# Substitutions in a CheW minibinder

The target is the chemotaxis protein CheW from Cyanobacteriota.

Target sequence: MHLRLYLSSKRQLAIPATGIREVVSQSPNLITPIPNASVLLLGTMNLRGQVIWVADLGQFLGEPGILTTERSEIPIVAIEDQETIMGLAVEQIAGMEWLDSEQLEIASNLSDEMAPFIEGEWEWENASLLLLNPSAILRSARWAA

Starting minibinder sequence: EEEITPGPSFFRKFFAMLPPDATGAEYEALRRAAEEHARAHVANLARQHPGRRFRVRFEYPPQ

Predicted complex (target, then binder):
């Protein structure tokens, strides 16, 4: 089971449900910016009493386009590995899909910025659907710099 | 009254900014900055939800 989503670049990603703690919609007014923090970070949000960091996933992956924040709510995918949790802001949630891991192919045409976080690709309705590795995102040194 | 808990995941991202040879003073300053951000976060919640009350409980990562 995978969550399918779009970035503002119109790139399609799949995130394995096993790496997802929760999908929520969050008002931009409830995301608290961090002064002098990385431009990749929108700020912090409350998730059931916990304070979690929220990132612009498209910008983290080096994708073109600007996340739409002038709306009542932004889709946030909270990913988790062990005790580490982070929210990923995306342009649009597309739905849950059953994707066959036996049909996963080696991804092509990946930028250096994106490649460390992509495990493969599927052909999905005449387009590419990239499999995201949530643990790789959570472990990235890019958050520290 | 609702409890907001900045926990280990929140603090780890702040502390990752420190080099391995950071001084105690640098650690203390960054810890205070993380706590001030958490208080600003809760103040924003209170501003956006008039009539709801919030308190903060810090949960630091193990050393």
């Amino acid at each position: 089971m995978h969550l399918r989503l779009y970035l503002s670049s119109k790139r399609q990603l799949a995130i394995p449900a096993t790496g997802i703690r929760e999908v929520v919609s969050q008002s931009p007014n409830l995301i608290t910016p961090i002064p002098n923090a990385s431009v990749l970070l929108l700020g912090t949000m409350n998730l059931r009493g916990q304070v979690i960091w929220v990132a612009d996933l498209g910008q983290f992956l080096g994708e073109p386009g600007i996340l739409t924040t002038e709306r009542s709510e932004i889709p946030i995918v909270a990913i988790e590995d062990q005790e580490t949790i982070m929210g990923l802001a995306v342009e649009q949630i597309a739905g849950m899909e059953w994707l066959d891991s036996e049909q996963l192919e080696i991804a092509s045409n990946l930028s250096d910025e994106m490649a460390p976080f992509i495990e493969g690709e599927w052909e999905w309705e005449n387009a590419s659907l990239l499999l995201l590795n949530p643990s790789a995102i959570l472990r990235s040194a890019r958050w520290a710099a | 009254e609702e409890e907001i808990t900045p926990g280990p995941s929140f603090f780890r991202k702040f502390f990752a900014m420190l080099p391995p040879d950071a001084t105690g003073a640098e650690y203390e300053a960054l810890r205070r900055a993380a706590e001030e951000h958490a208080r600003a976060h809760v103040a924003n919640l209170a501003r956006q939800h008039p009539g709801r009350r919030f308190r903060v409980r810090f949960e630091y990562p193990p050393q």

All structures here are computer models, and all effects on binding are predicted rather than measured.

## Helix 2 and strand 1

Step 1. What is the expected affinity change when binder alanine 34 goes to glycine?

Prediction: None to speak of. Neither residue makes a lasting target contact from this helix 2 position, although binder Phe10 gains packing against target Trp53. The starting design remains the running best.

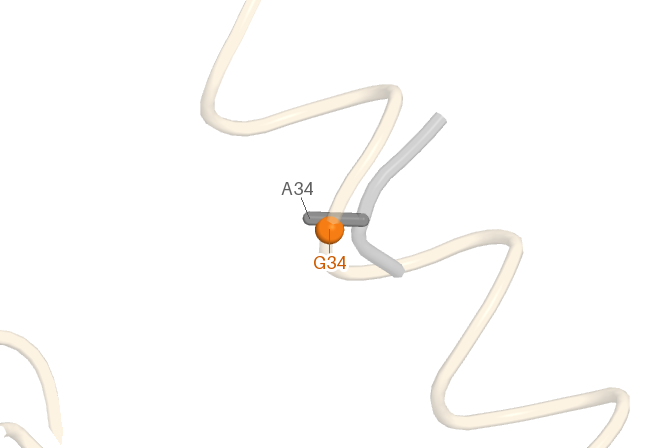
Alanine 34 to glycine, with the old side chain gray and the new orange; target residues, blue in close-ups, are too distant to appear. The close-ups each come from a single predicted structure, whose polar contacts are dashed; the text follows the consensus of the predictions, so the two can differ.

Step 2. Does changing binder isoleucine 4 to serine and proline 6 to leucine do anything to binding?

Prediction: Yes, it likely weakens it, and the pair is dropped. On strand 1, Ile4 grazes target Asn46, Gly49 and Val51, while Pro6 rests on Val51. The variant cannot be placed reliably on the target, and neither substitution can be blamed individually.

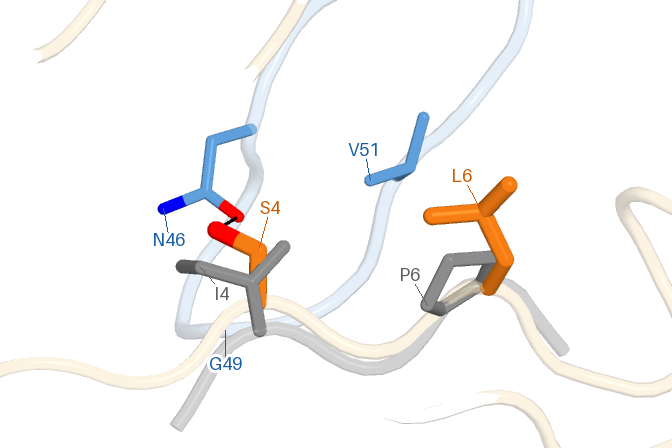
Isoleucine 4 to serine and proline 6 to leucine, with target Asn46, Gly49 and Val51.

Step 3. Is the effect of binder alanine 40 to glutamate on affinity positive, negative or null?

Prediction: Positive, so Glu40 joins the running best. Old and new residues alike only brush target Thr32 from helix 2, so the contacts do not explain the gain.

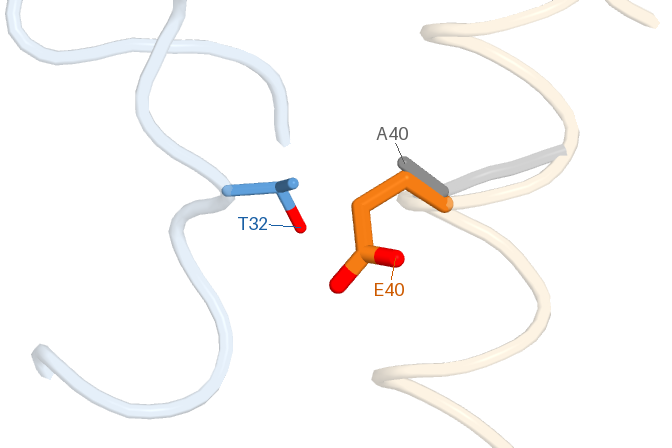
Alanine 40 to glutamate, with target Thr32.

## The two helices

Step 4. Would binder phenylalanine 14 to methionine count as affinity maturation?

Prediction: No, it erodes modelled affinity, and Phe14 stays. Both side chains lie against target Trp53 from helix 1. A flat ring may fit the indole better than a flexible thioether chain does.

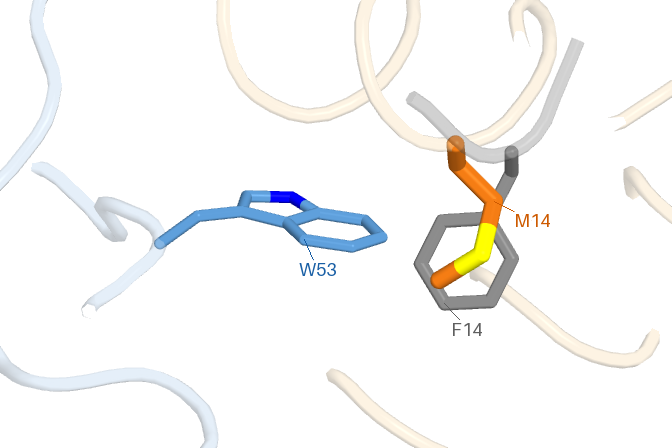
Phenylalanine 14 to methionine, with target Trp53.

Step 5. What happens to binding when binder alanine 16 goes to phenylalanine?

Prediction: It likely falls sharply, so Ala16 stays. This helix 1 alanine lightly touches target Ala144, and the variant has no dependable bound arrangement. There may be too little room for a ring.

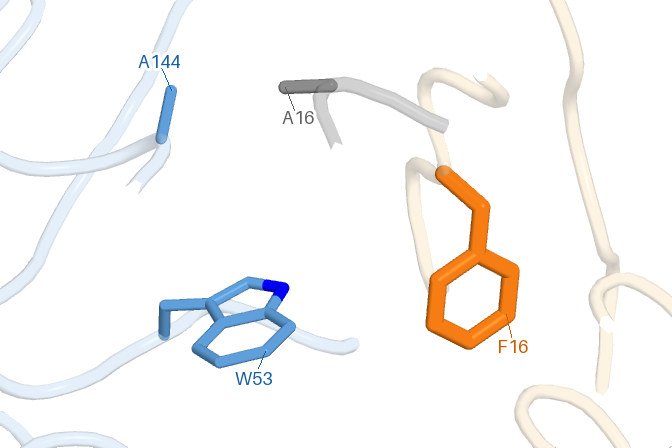
Alanine 16 to phenylalanine, overlaid on the earlier pose, with target Trp53 and Ala144.

Step 6. After changing its glutamate 40 to phenylalanine and asparagine 44 to tyrosine, does the binder attach better?

Prediction: No, it is expected to attach far less well, and both are discarded. Glu40 only skims target Thr32, but Asn44 hydrogen-bonds to Thr32 and the target's Asn29 backbone. The variant's placement is uncertain. Two bulky rings may disrupt this polar contact on helix 2, though their effects cannot be separated.

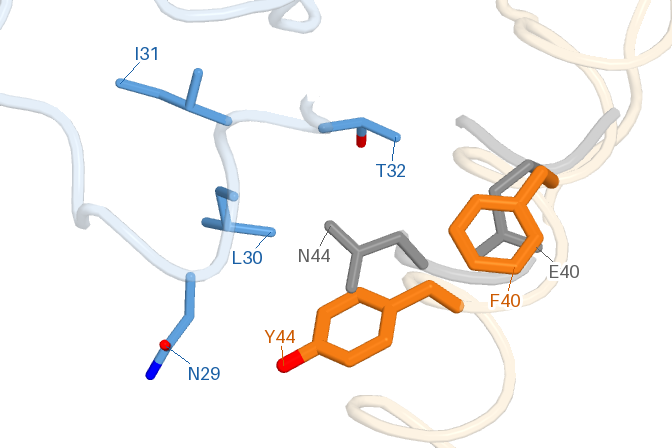
Glutamate 40 to phenylalanine and asparagine 44 to tyrosine, overlaid on the earlier pose, with target Asn29, Leu30, Ile31 and Thr32.

## Around target Val51 and Trp53

Step 7. What affinity change is expected from binder proline 6 to phenylalanine plus phenylalanine 14 to tyrosine?

Prediction: A large increase, and both enter the running best. Position 6 still meets target Val51, and position 14 target Trp53. Binder Thr5 and Phe10 gain packing against target Gln50 and Trp53 respectively, and binder Ser9 gains a hydrogen bond to the target's Glu83 backbone. Meanwhile, Phe10 leaves target Val51, and binder His41 and Leu45 leave target Asn46. Phenylalanine may suit a strand better than proline, and tyrosine preserves the aromatic ring, but neither earns the credit alone.

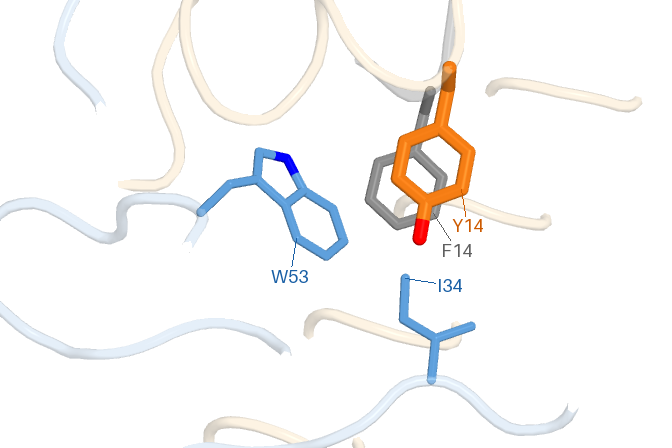
Phenylalanine 14 to tyrosine, with target Ile34 and Trp53.

Step 8. Does binder tyrosine 14 to methionine affect binding at all?

Prediction: Yes, it weakens predicted binding, so Tyr14 stays. Methionine still reaches target Trp53, but binder Ser9 loses its bond to the target's Glu83 backbone. Among other shifts, binder Lys13 trades target Leu41 for Met86 and Trp143. Methionine now trails both aromatic residues, suggesting that the ring matters.

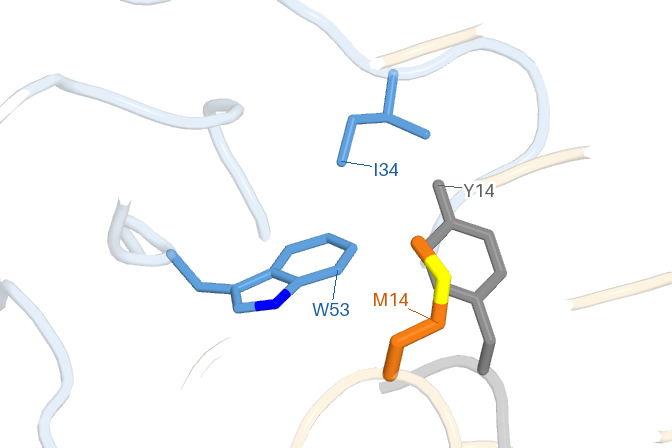
Tyrosine 14 to methionine, with target Ile34 and Trp53.

## The loop after helix 2

Step 9. Is binder histidine 49 to phenylalanine positive, negative or null for affinity?

Prediction: Positive, and Phe49 is carried forward. Both rings sit against target Leu30, whose nonpolar side chain plausibly prefers the more hydrophobic partner. Elsewhere, binder Arg12 gains packing with target Trp143, and binder His37 with target Trp53.

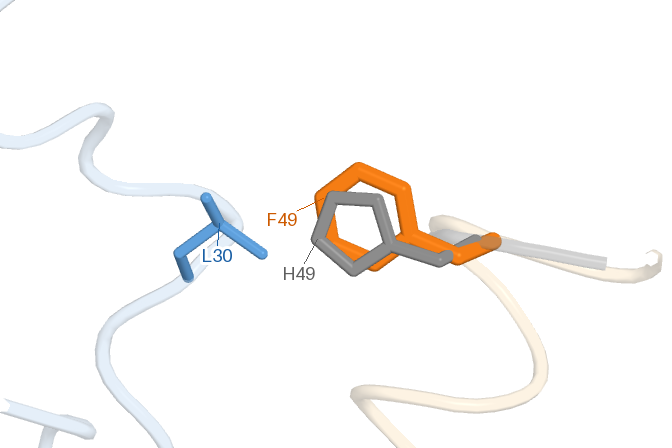
Histidine 49 to phenylalanine, with target Leu30.

Step 10. Would binder glycine 51 to aspartate be an affinity-maturing substitution?

Prediction: No, computed affinity stays about flat, and Gly51 remains. Neither loop residue steadily touches the target. Binder Arg12 gains a hydrogen bond to target Thr84 while losing its contacts with Trp143 and the Leu138 backbone.

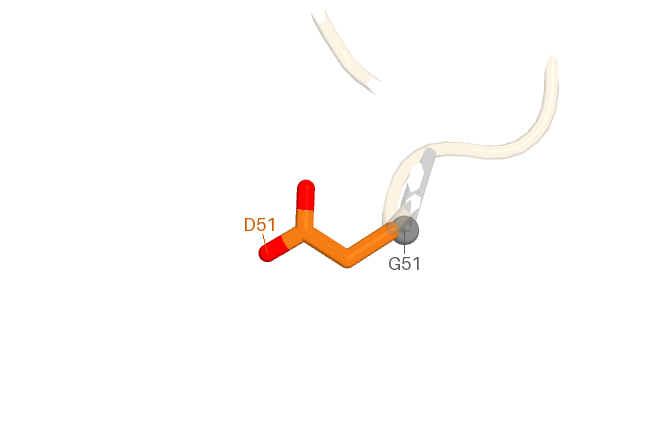
Glycine 51 to aspartate, with no target residue near enough to draw.

## The helical face

Step 11. What happens to binding with binder lysine 13 changed to isoleucine?

Prediction: It likely goes down, so Lys13 stays. From helix 1, lysine lies against target Leu41, Trp53, Trp143 and Ala144. Isoleucine keeps only Trp53 of these and meets Thr84 and Met86 instead, while binder Arg12 loses target Leu138 and Trp143. The shorter, branched side chain probably cannot span the same surface.

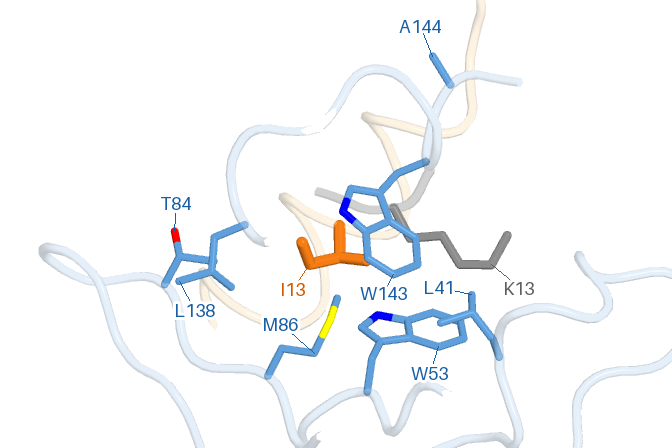
Lysine 13 to isoleucine, with target residues including Leu41, Trp53, Thr84, Met86 and Trp143.

Step 12. Does the binder attach better after changing its phenylalanine 10 to glutamate?

Prediction: No, it likely attaches much less well, and Phe10 is retained. Its ring nestles against target Thr44 and Trp53, and its backbone hydrogen-bonds to Trp53. No convincing complex emerges with glutamate, plausibly because a charge replaces a ring in a largely nonpolar site.

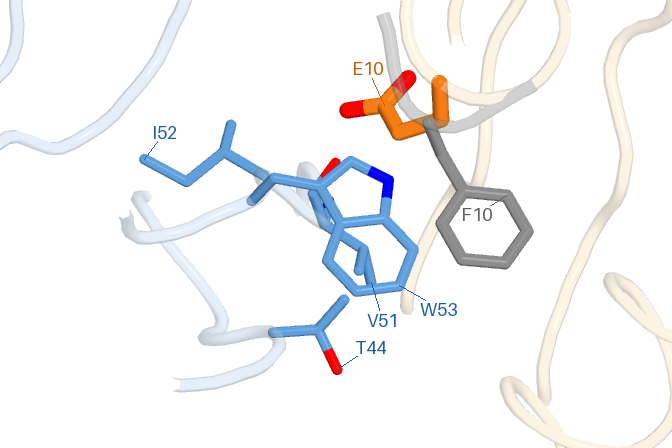
Phenylalanine 10 to glutamate, overlaid on the earlier pose, with target Thr44, Val51, Ile52 and Trp53.

Step 13. What is the expected affinity change for binder histidine 41 to phenylalanine?

Prediction: A decrease, so His41 stays. From helix 2, histidine contacts target Thr32, Thr44, Met45 and Val51 and hydrogen-bonds to Thr44. Phenylalanine keeps the packing and adds Asn46, but cannot make that bond. This loss may explain the result, although binder Ser9 and Arg12 also lose contacts.

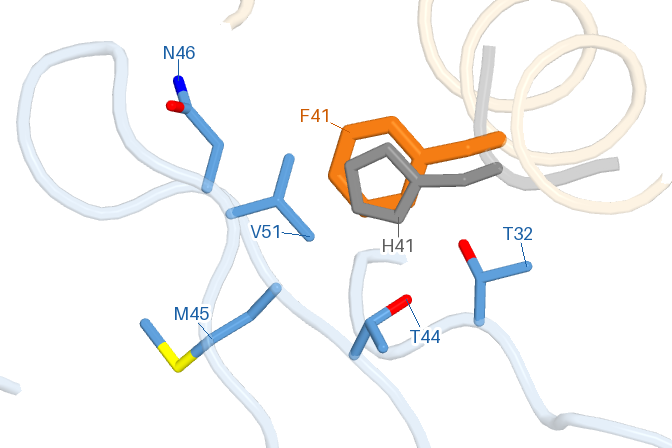
Histidine 41 to phenylalanine, with target Thr32, Thr44, Met45, Asn46 and Val51.

## Helix 1 and the scaffold behind it

Step 14. Does binder lysine 13 to isoleucine, together with phenylalanine 15 to lysine, do anything to binding?

Prediction: Yes, it greatly weakens modelled binding, and neither is kept. Ile13 touches target Trp53 and Met86, again giving up Leu41, Trp143 and Ala144. Position 15 has no stable target contact either way. Since the drop exceeds that for Ile13 alone, Lys15 appears to add a cost, perhaps by unsettling the binder's fold.

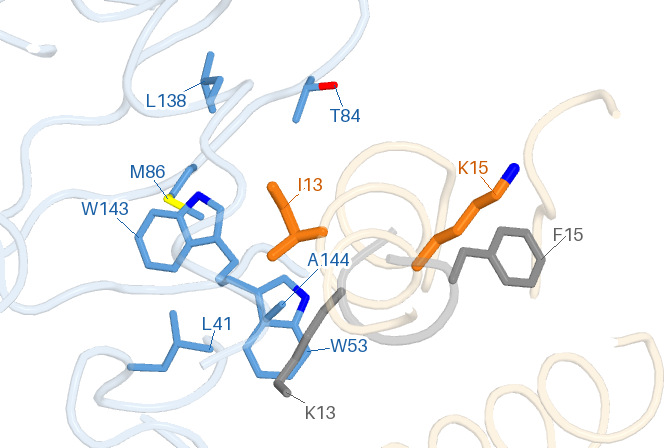
Lysine 13 to isoleucine and phenylalanine 15 to lysine, with target residues including Leu41, Trp53, Met86 and Trp143.

Step 15. Is the effect of binder tyrosine 14 to methionine plus valine 56 to alanine positive, negative or null?

Prediction: Strongly negative, leaving the running best unchanged. Met14 keeps contact with target Trp53, while position 56, on strand 2, holds no target contact before or after. Binder Arg12 gains a salt bridge to target Glu83 but loses Leu138 and Trp143, and binder Ser9 loses its bond to the Glu83 backbone. Methionine alone costs less in an earlier design, so shrinking Val56 may additionally loosen the binder's core.

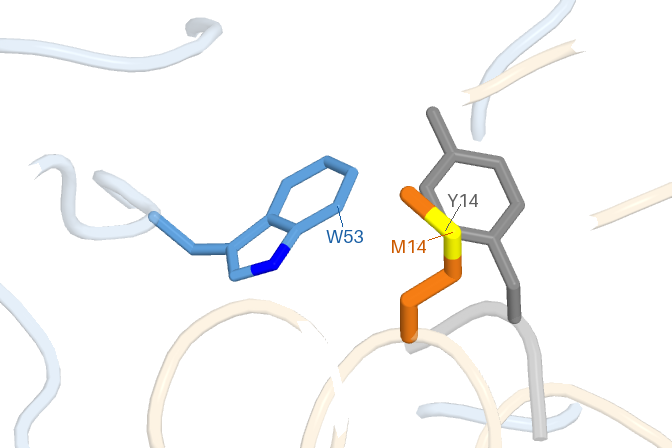
Tyrosine 14 to methionine, with target Trp53.

Step 16. Would binder tyrosine 14 to methionine with leucine 30 to glutamine mature affinity?

Prediction: No, expected affinity erodes, and the pair is set aside. Position 14 still meets target Trp53, and binder position 30, in helix 2, makes no lasting target contact in either form. Binder Ser9 and Arg12 lose the same contacts as in step 15. The decline resembles that with methionine alone, so Gln30 has no clear effect of its own.

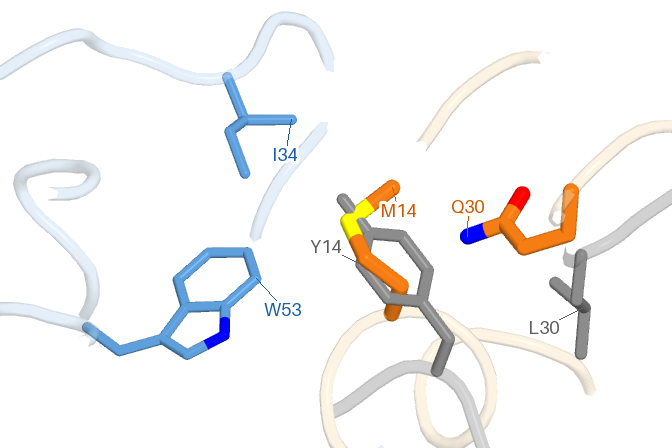
Tyrosine 14 to methionine and leucine 30 to glutamine, with target Ile34 and Trp53.

## The whole interface

The overall best is the design from step 9, carrying Phe6, Tyr14, Glu40 and Phe49. It is predicted to bind far better than the start, with a confidently modelled interface.

Final sequence: EEEITFGPSFFRKYFAMLPPDATGAEYEALRRAAEEHAREHVANLARQFPGRRFRVRFEYPPQ

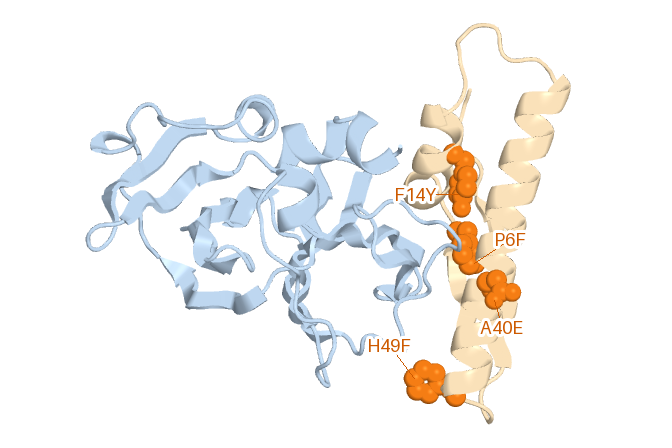
The final complex, with the target pale blue, the binder pale orange and side chains that differ from the start as orange spheres.

The predictions favor a binder that surrounds target Trp53 with aromatic rings at positions 10 and 14 and a long lysine at 13. On strand 1, binder Thr5 pairs with the backbone of target Gly49 and Val51, and binder Phe6, favored jointly with Tyr14, covers Val51. Binder Ser9 and Arg12 add hydrogen bonds to the target's backbone.

Along helix 2, the favored design keeps polar partners: binder His37 and His41 for target Thr44, and binder Asn44 for target Asn29 and Thr32. Glutamate is preferred to alanine at binder position 40 for unclear reasons, and a hydrophobic ring at 49 suits target Leu30.

In the binder, the predictions discourage glutamate at 10, isoleucine at 13, methionine at 14 and phenylalanine at 16 or 41. They also disfavor Ser4 with Leu6, and Phe40 with Tyr44. Paired substitutions further suggest leaving Phe15 and Val56 alone, even though neither steadily touches the target.